# Changing side chains on a minibinder against a putative quinol monooxygenase

The starting design is a 63-residue minibinder that pairs its fourth strand with a strand of the target, a putative quinol monooxygenase from Gammaproteobacteria, and lays its helix across the neighbouring sheet. All structures and binding outcomes here are computed, not measured.

Target sequence: MITLLAVLKAKPGQTDALRKVLQGLLLPTRQEPGNLDYALFQLRDAPDTFYMRESWRDQQALDEHIDQPYFQAFIGEMDSLLSLIHISEPTRLTDI

Starting binder: MIVLVEQDGRTYRFEVEDNFIILDYGGEEFIYLDEETSLIINDPEALEELLHKIIDEVIEIAQ

The two are predicted to dock like this:
């Protein structure tokens, strides 16, 4: 299982456009057999900031998602909508 | 409306409306964005399950 956090920040004046585009990813992504979770959040007091929490069955599932035409359309819009995107795999803290 | 949810010994405060759900966490307000929220809000058991899931997701974001 692969778990991701995407942090996305809209360019000035692009918050509404980014929100609509990100919301448009939700249903198609959740219909992919390899998607286990896909949850979108926005900060109320910093509305240009969005978080996408993602869980995928394996790397193949994630690679198939990236190849989807609707996701490639989003990739083609990123330069016009985003000032920042950061994708990380959350690190589990282990008590020793 | 204001909804209080108990999880793992802590009480979480939600603002739940027809079109949005907001969680207060760590001094910030997280808006849960899902077009299907309006269908879930009218089912108390489904809503409770969703609110617990939102808590888990926001905790992971804030870490």
């Amino acid at each position: 299982m692969i778990t991701l956090l995407a942090v996305l920040k809209a360019k000035p004046g692009q918050t509404d456009a980014l929100r609509k585009v990100l919301q448009g990813l939700l249903l198609p992504t959740r219909q992919e057999p390899g998607n286990l979770d896909y949850a979108l959040f926005q900060l109320r007091d910093a509305p240009d900031t969005f978080y996408m929490r993602e869980s995928w069955r394996d790397q193949q599932a994630l690679d198939e998602h990236i190849d989807q035409p609707y996701f490639q359309a989003f990739i083609g819009e990123m330069d016009s909508l985003l000032s920042l995107i950061h994708i990380s795999e959350p690190t589990r803290l282990t008590d020793i | 409306m204001i909804v209080l949810v108990e999880q793992d010994g802590r009480t979480y405060r939600f603002e739940v409306e027809d079109n949005f759900i907001i969680l207060d966490y760590g001094g910030e307000e997280f808006i849960y964005l899902d077009e299907e929220t309006s269908l879930i809000i009218n089912d108390p058991e489904a809503l409770e399950e969703l609110l617990h899931k939102i808590i888990d997701e926001v905790i992971e974001i804030a870490q």

Binder Glu29, Ile31 and Leu33 make backbone hydrogen bonds with target Arg44, Gln42 and Leu40, respectively. The helix covers target Phe41, and binder glutamates pair with target Arg44 and Arg53. Each candidate is built on the parent sequence, meaning the best design so far. Residues are the binder's unless marked as the target's.

## Ile54 to His, Glu60 to Arg

In the helix, Ile54 rests on target Phe41 and Glu60 on target Arg53. For this candidate, binding probably deteriorates sharply, so the parent sequence stays.

No reliable pose emerges. Plausibly, histidine is too polar for the aromatic patch, or the new arginine repels target Arg53.

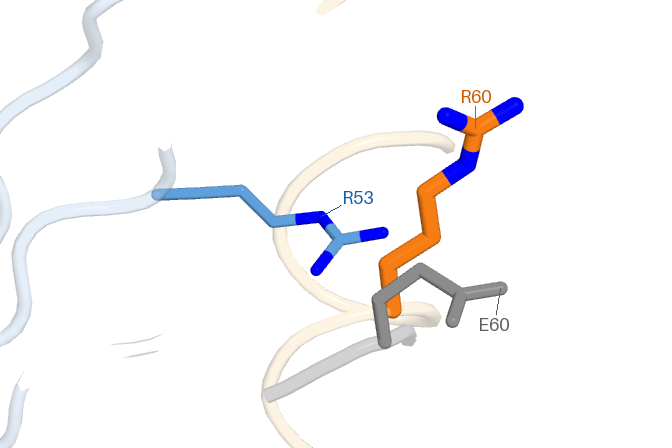
Glu60 to Arg beside target Arg53, with the old side chain gray, the new one orange and target residues blue. The close-ups each come from a single predicted structure, whose polar contacts are dashed; the text follows the consensus of the predictions, so the two can differ.

## Ile31 to Phe, Tyr32 to His, Lys53 to Gln

On the pairing strand, Ile31 touches target Gln42 and Arg44, and Tyr32 meets target Phe41. Helix residue Lys53 forms a salt bridge with target Asp37. Against the parent sequence, this candidate likely loses heavily on binding and is dropped.

Phe31 and His32 keep the same partners, but Gln53 only grazes target Asp37, and the bridge from Glu57 to target Arg53 disappears. Lost charge pairing and a more polar position 32 may both contribute.

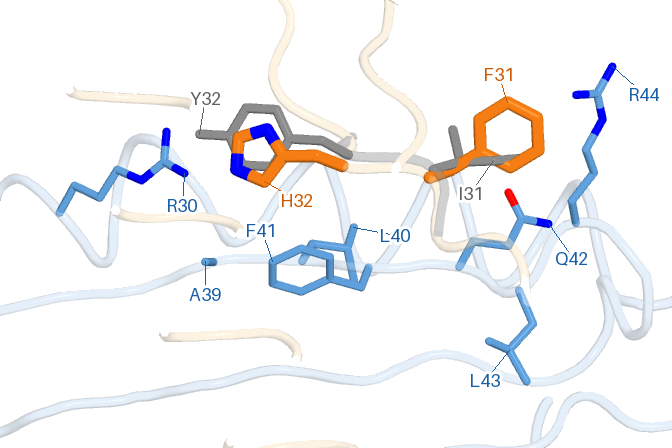
Ile31 to Phe and Tyr32 to His near target Phe41, Gln42 and Arg44.

## Glu29 to Trp, Ile61 to Phe

Glu29 holds target Arg44 through both backbone and charge, while Ile61, late in the helix, touches target Phe41, Tyr51 and Arg53. The model output is greatly impaired binding, and neither change is kept.

Trp29 lies against target Leu43 and Tyr51, giving up both links to target Arg44. Phe61 keeps its neighbours and adds target Leu5. The disrupted strand pairing looks like the cause, though crowding by Phe61 remains possible.

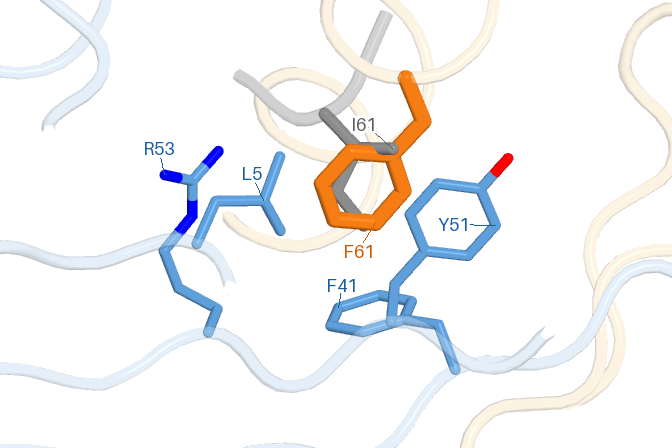
Ile61 to Phe among target Leu5, Phe41, Tyr51 and Arg53.

## Glu15 to Arg, Glu29 to Pro, Glu60 to Gly

Glu15, on the second strand, and Glu29 both form salt bridges with target Arg44, while Glu60 leans on target Arg53. Relative to the parent sequence, these changes are predicted to weaken the association greatly and are discarded.

Pro29 keeps the backbone hydrogen bond but has no charge, Arg15 finds no lasting partner, and Gly60 hardly reaches target Arg53. Removing acids beside target arginines probably hurts, and glycine may also loosen the helix.

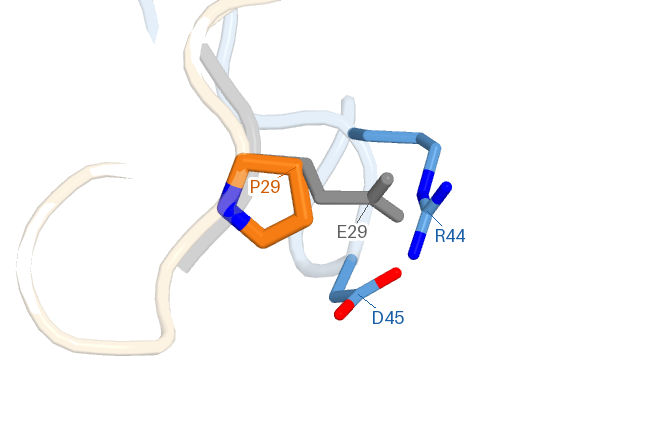
Glu29 to Pro beside target Arg44 and Asp45.

## Ile22 to Arg, Glu28 to Asp, Ile54 to Leu

Ile22, on the third strand, touches target Arg44. Glu28, on the fourth, meets target Leu43, and Ile54 meets target Phe41. Binding-wise, this candidate is modelled as severely impaired, leaving the parent sequence in place.

Leu54 keeps its contact, but the shorter Asp28 nearly loses its own. Arg22 puts positive charge beside target Arg44, so repulsion is a reasonable suspect.

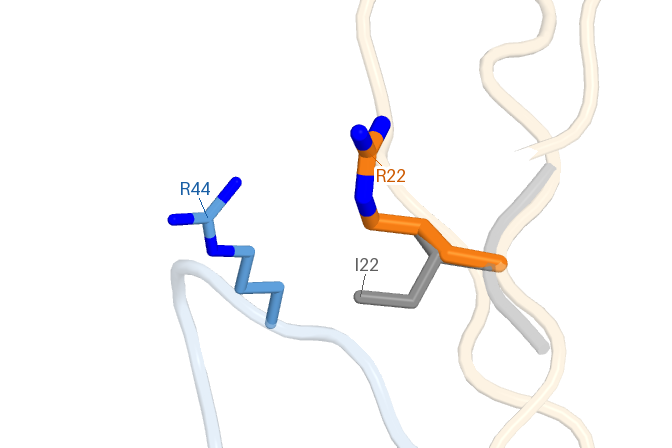
Ile22 to Arg next to target Arg44.

## Leu33 to Trp, Glu49 to Arg

Leu33 ends the pairing strand against target Arg19, Leu40, Gln42 and Phe50. Glu49, in the helix, has no stable target contact. For this candidate, binding probably improves, and both changes carry forward.

Trp33 keeps the backbone pairing, lies against target Arg19, Gln23 and Leu40, and hydrogen-bonds to target Gln42. A broad ring with a donor plausibly suits this partly polar site. Arg49 stays off the target, although its contribution is not separated. Elsewhere, Glu60 gains a salt bridge to target Arg53 and Glu15 loses its bridge to target Arg44.

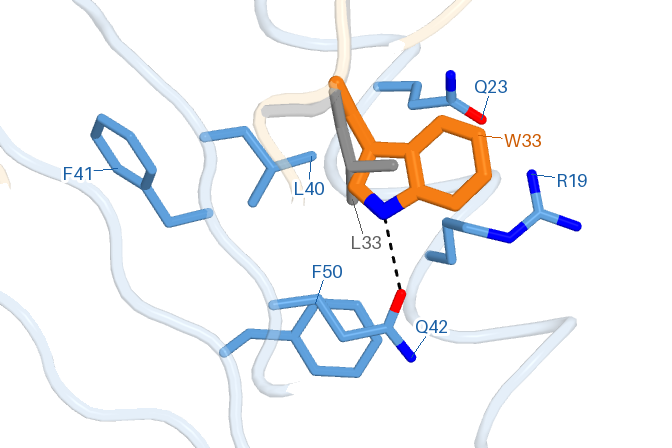
Leu33 to Trp among target Arg19, Gln23, Leu40 and Gln42.

## Tyr32 to Phe, Glu57 to Gln

Both old residues touch target Phe41. From the helix, Glu57 also pairs with target Arg53 while sitting near target Asp37. Against the parent sequence, this candidate likely wins on binding and takes its place.

Phe32 adds contact with target Ala39. Gln57 gives up the salt bridge but keeps the packing and hydrogen-bonds to target Asp37. Turning repulsion between acids into a hydrogen bond could explain the gain.

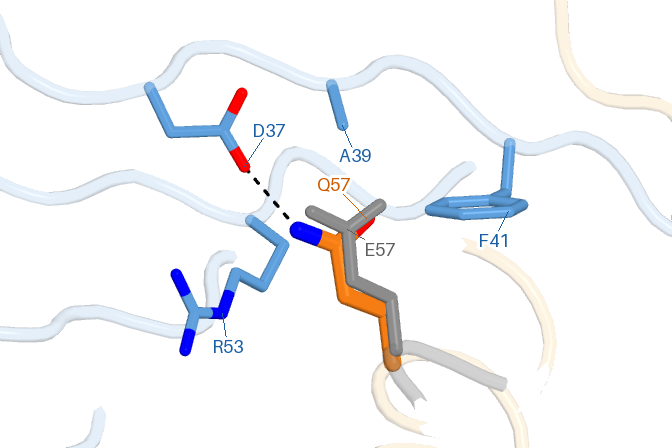
Glu57 to Gln near target Asp37, Phe41 and Arg53.

## Ile22 to Lys, Phe30 to Leu, Glu60 to Ala

Ile22 touches target Arg44, and Phe30, on the pairing strand, covers target Leu43. Glu60 bridges to target Arg53 and touches target Pro90. The model output is much poorer binding, so none of these is kept.

Lys22 and Leu30 retain their neighbours, and new polar contacts even form with target Arg44. Ala60, however, loses the salt bridge. That loss, extra positive charge near target Arg44 or the missing ring may outweigh the additions.

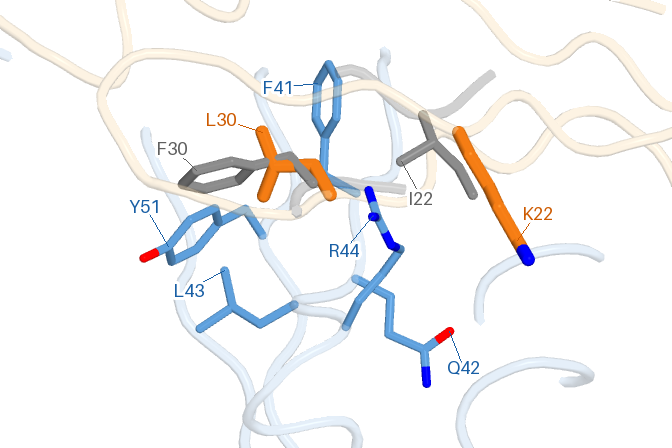
Phe30 to Leu and Ile22 to Lys around target Leu43 and Arg44.

## Asp24 to Pro, Glu35 to Pro, Thr37 to Ile

Third-strand Asp24 and loop residue Thr37 have no persistent target contacts. Glu35, in the loop after the pairing strand, skims target Gln23 and Leu27. Relative to the parent sequence, these changes are predicted to strengthen the association, and all three carry forward.

Pro35 settles on target Leu27, and neighbouring Glu36 gains a salt bridge with target Arg30. Proline may steady the loop in a useful shape. Pro24 and Ile37 remain off the interface but could act indirectly.

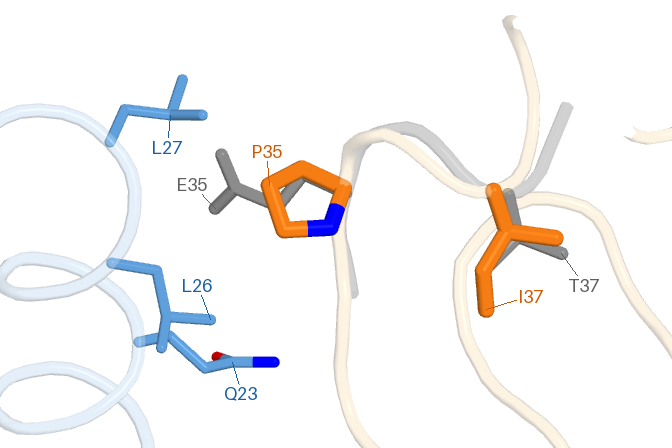
Glu35 to Pro and Thr37 to Ile, shown with target Gln23, Leu26 and Leu27.

## Ile22 to Ala, Ile31 to Pro, Gln63 to Glu

Ile22 now only brushes target Arg44, while Ile31 pairs with the backbone of target Gln42. Terminal Gln63 hydrogen-bonds to the backbone of target Thr91 and touches target Leu93. Binding-wise, this candidate is computed to be badly impaired and is dropped.

There is no dependable pose to inspect. Proline lacks an amide hydrogen, so broken strand pairing at position 31 is a likely explanation. Glu63 also removes a side-chain donor.

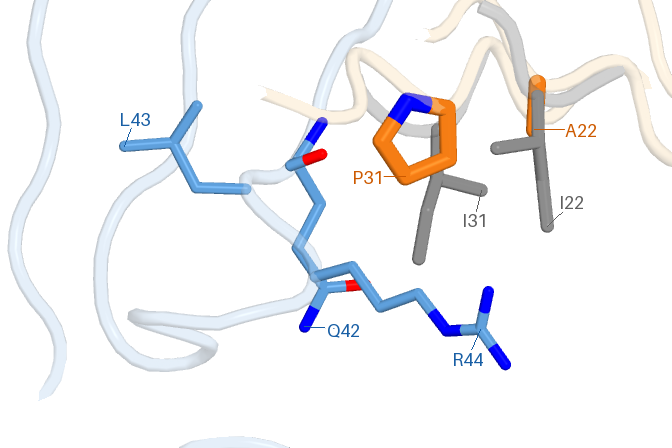
Ile31 to Pro and Ile22 to Ala, overlaid on the parent's pose near target Gln42, Leu43 and Arg44.

## Phe30 to Ile, Ile61 to Leu

Phe30 lies on target Leu43, and Ile61 sits among target Leu5, Phe41 and Tyr51. For this candidate, binding probably deteriorates, so the parent sequence stands.

Leu61 keeps the same partners and Ile30 adds target Phe41, while Glu28 and Lys53 lose packing against target Leu43 and Asp37, respectively. Side-chain shape may matter, but the contacts give no clear cause.

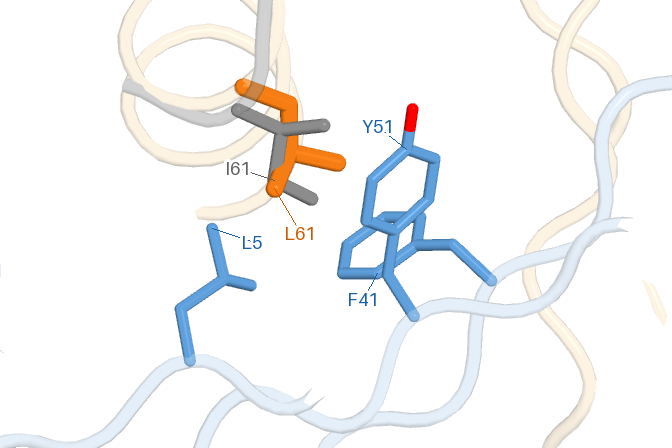
Ile61 to Leu against target Leu5, Phe41 and Tyr51.

## Glu28 to Val, Phe30 to Tyr, Gln57 to Trp

Glu28 and Phe30 touch target Leu43. Gln57 hydrogen-bonds to target Asp37 and lies against target Phe41 and Arg53. Against the parent sequence, this candidate likely ties on binding and is not adopted.

Tyr30 keeps its contact, while Val28 mostly withdraws. Trp57 spreads over target Asp37, Ala39, Phe41 and Arg53, but the hydrogen bond and the Lys53 salt bridge go. Added packing may offset the lost polar contacts.

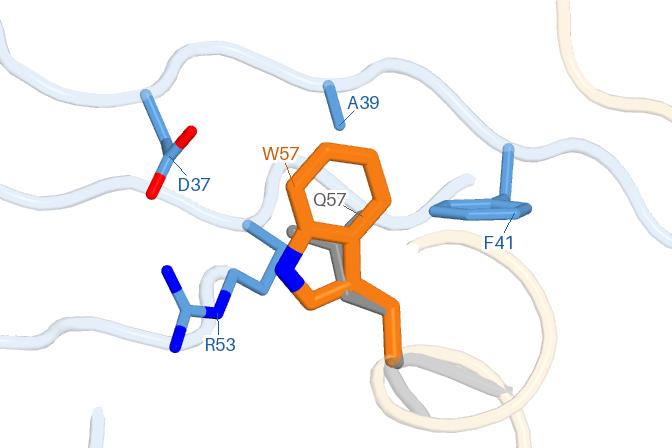
Gln57 to Trp over target Asp37, Ala39, Phe41 and Arg53.

## Phe32 to Tyr, Ile61 to Val

Phe32 covers target Ala39 and Phe41, and Ile61 meets target Leu5, Phe41 and Tyr51. The model output is essentially unaltered binding, and the parent sequence stays.

Tyr32 keeps both partners, while the smaller Val61 lets go of target Phe41. The hydroxyl seems to matter little, which suggests, without proving, that Gln57 drove the earlier gain.

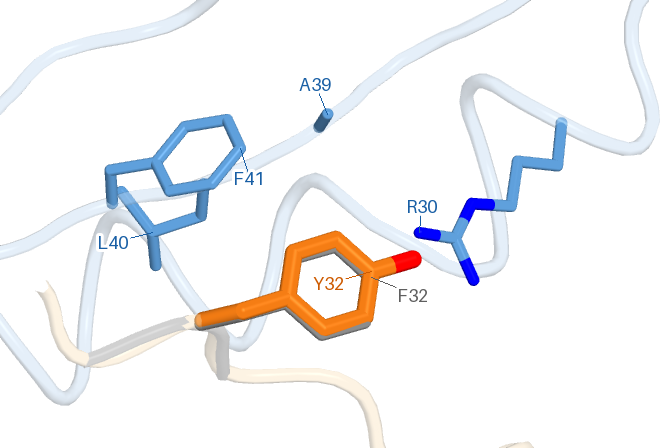
Phe32 to Tyr beside target Ala39 and Phe41.

## Ile22 to Tyr, Phe32 to Tyr, Trp33 to Tyr

Ile22 grazes target Arg44, and Phe32 touches target Ala39 and Phe41. Trp33 rests on target Arg19 and Leu40 and hydrogen-bonds to target Gln42. Relative to the parent sequence, these changes are predicted to leave the association about the same and are not kept.

Tyr22 leans on target Arg44, and Tyr32 keeps its partners. Tyr33 preserves tryptophan's hydrogen bonds and reaches target Gln23, so either polar aromatic appears to suit this site.

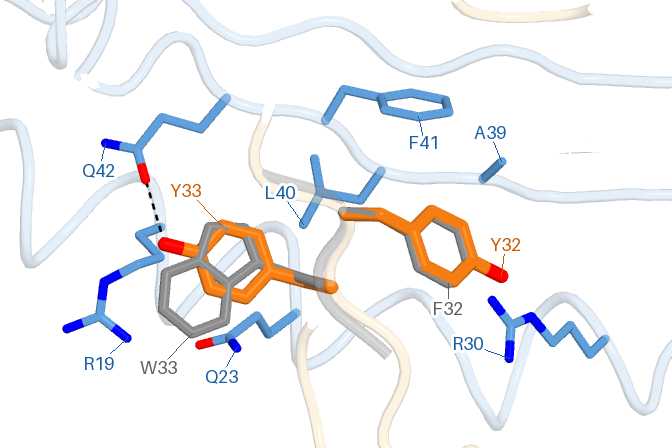
Trp33 to Tyr and Phe32 to Tyr near target Arg19, Leu40, Phe41 and Gln42.

## Phe30 to Arg, Lys53 to Glu

Phe30 sits on target Leu43, and Lys53 pairs with target Asp37. Binding-wise, this candidate is expected to be impaired, and it is discarded.

Arg30 still touches target Leu43 but brings charge to a hydrophobic spot. Glu53 swaps a salt bridge for neighbouring negative charges. Either could account for the loss.

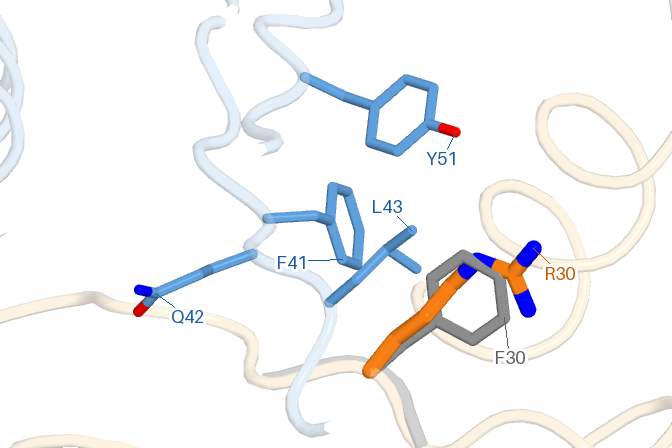
Phe30 to Arg near target Phe41, Leu43 and Tyr51.

## Phe32 to Tyr, Ile61 to Leu

Phe32 contacts target Ala39 and Phe41, while Ile61 contacts target Leu5, Phe41 and Tyr51. For this candidate, binding probably persists about unchanged, and the parent sequence is retained.

Both new residues keep those partners. Since Leu61 seems tolerated here, Phe30 to Ile becomes the likelier cause of the loss when those two changes came together.

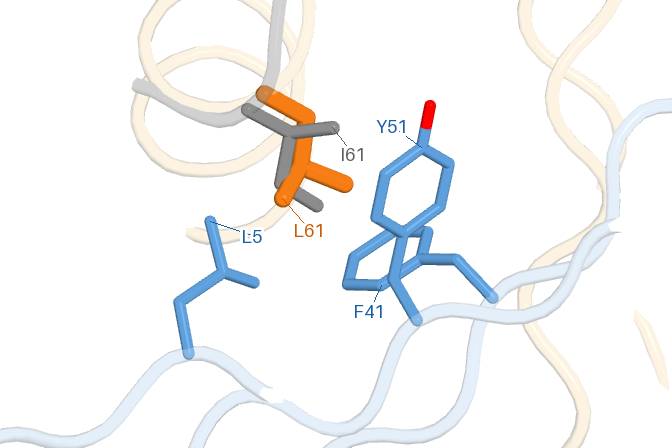
Ile61 to Leu with target Leu5, Phe41 and Tyr51.

## What the predictions favor

The best design overall is predicted to bind far better than the start, with a confidently modelled interface. It carries Asp24 to Pro, Tyr32 to Phe, Leu33 to Trp, Glu35 to Pro, Thr37 to Ile, Glu49 to Arg and Glu57 to Gln.

Final binder: MIVLVEQDGRTYRFEVEDNFIILPYGGEEFIFWDPEISLIINDPEALERLLHKIIDQVIEIAQ

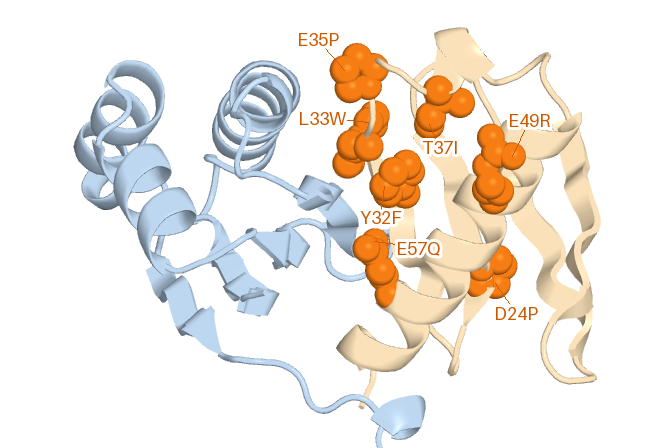
The final complex, with the target pale blue, the binder pale orange and side chains that differ from the start as orange spheres.

Because the changes come in groups, preferences at single positions are inferences. The predictions favor intact backbone pairing from binder positions 29, 31 and 33 to target Arg44, Gln42 and Leu40. Along that strand they favor Glu29, Ile31, Phe or Tyr at 30 and 32, and a hydrogen-bonding aromatic at 33. In the following loop, they favor Pro35 against target Leu27 and acids at 34 and 36 facing target Arg30.

On the helix, they favor Lys53 and a neutral residue at 57 near target Asp37, Glu60 opposite target Arg53, and aliphatic side chains at 58 and 61 over the patch around target Phe41. They disfavor proline at 31, positive charge near target Arg44 or Arg53, an acid facing target Asp37, and losing the ring at 30 or the acids at 29 and 60.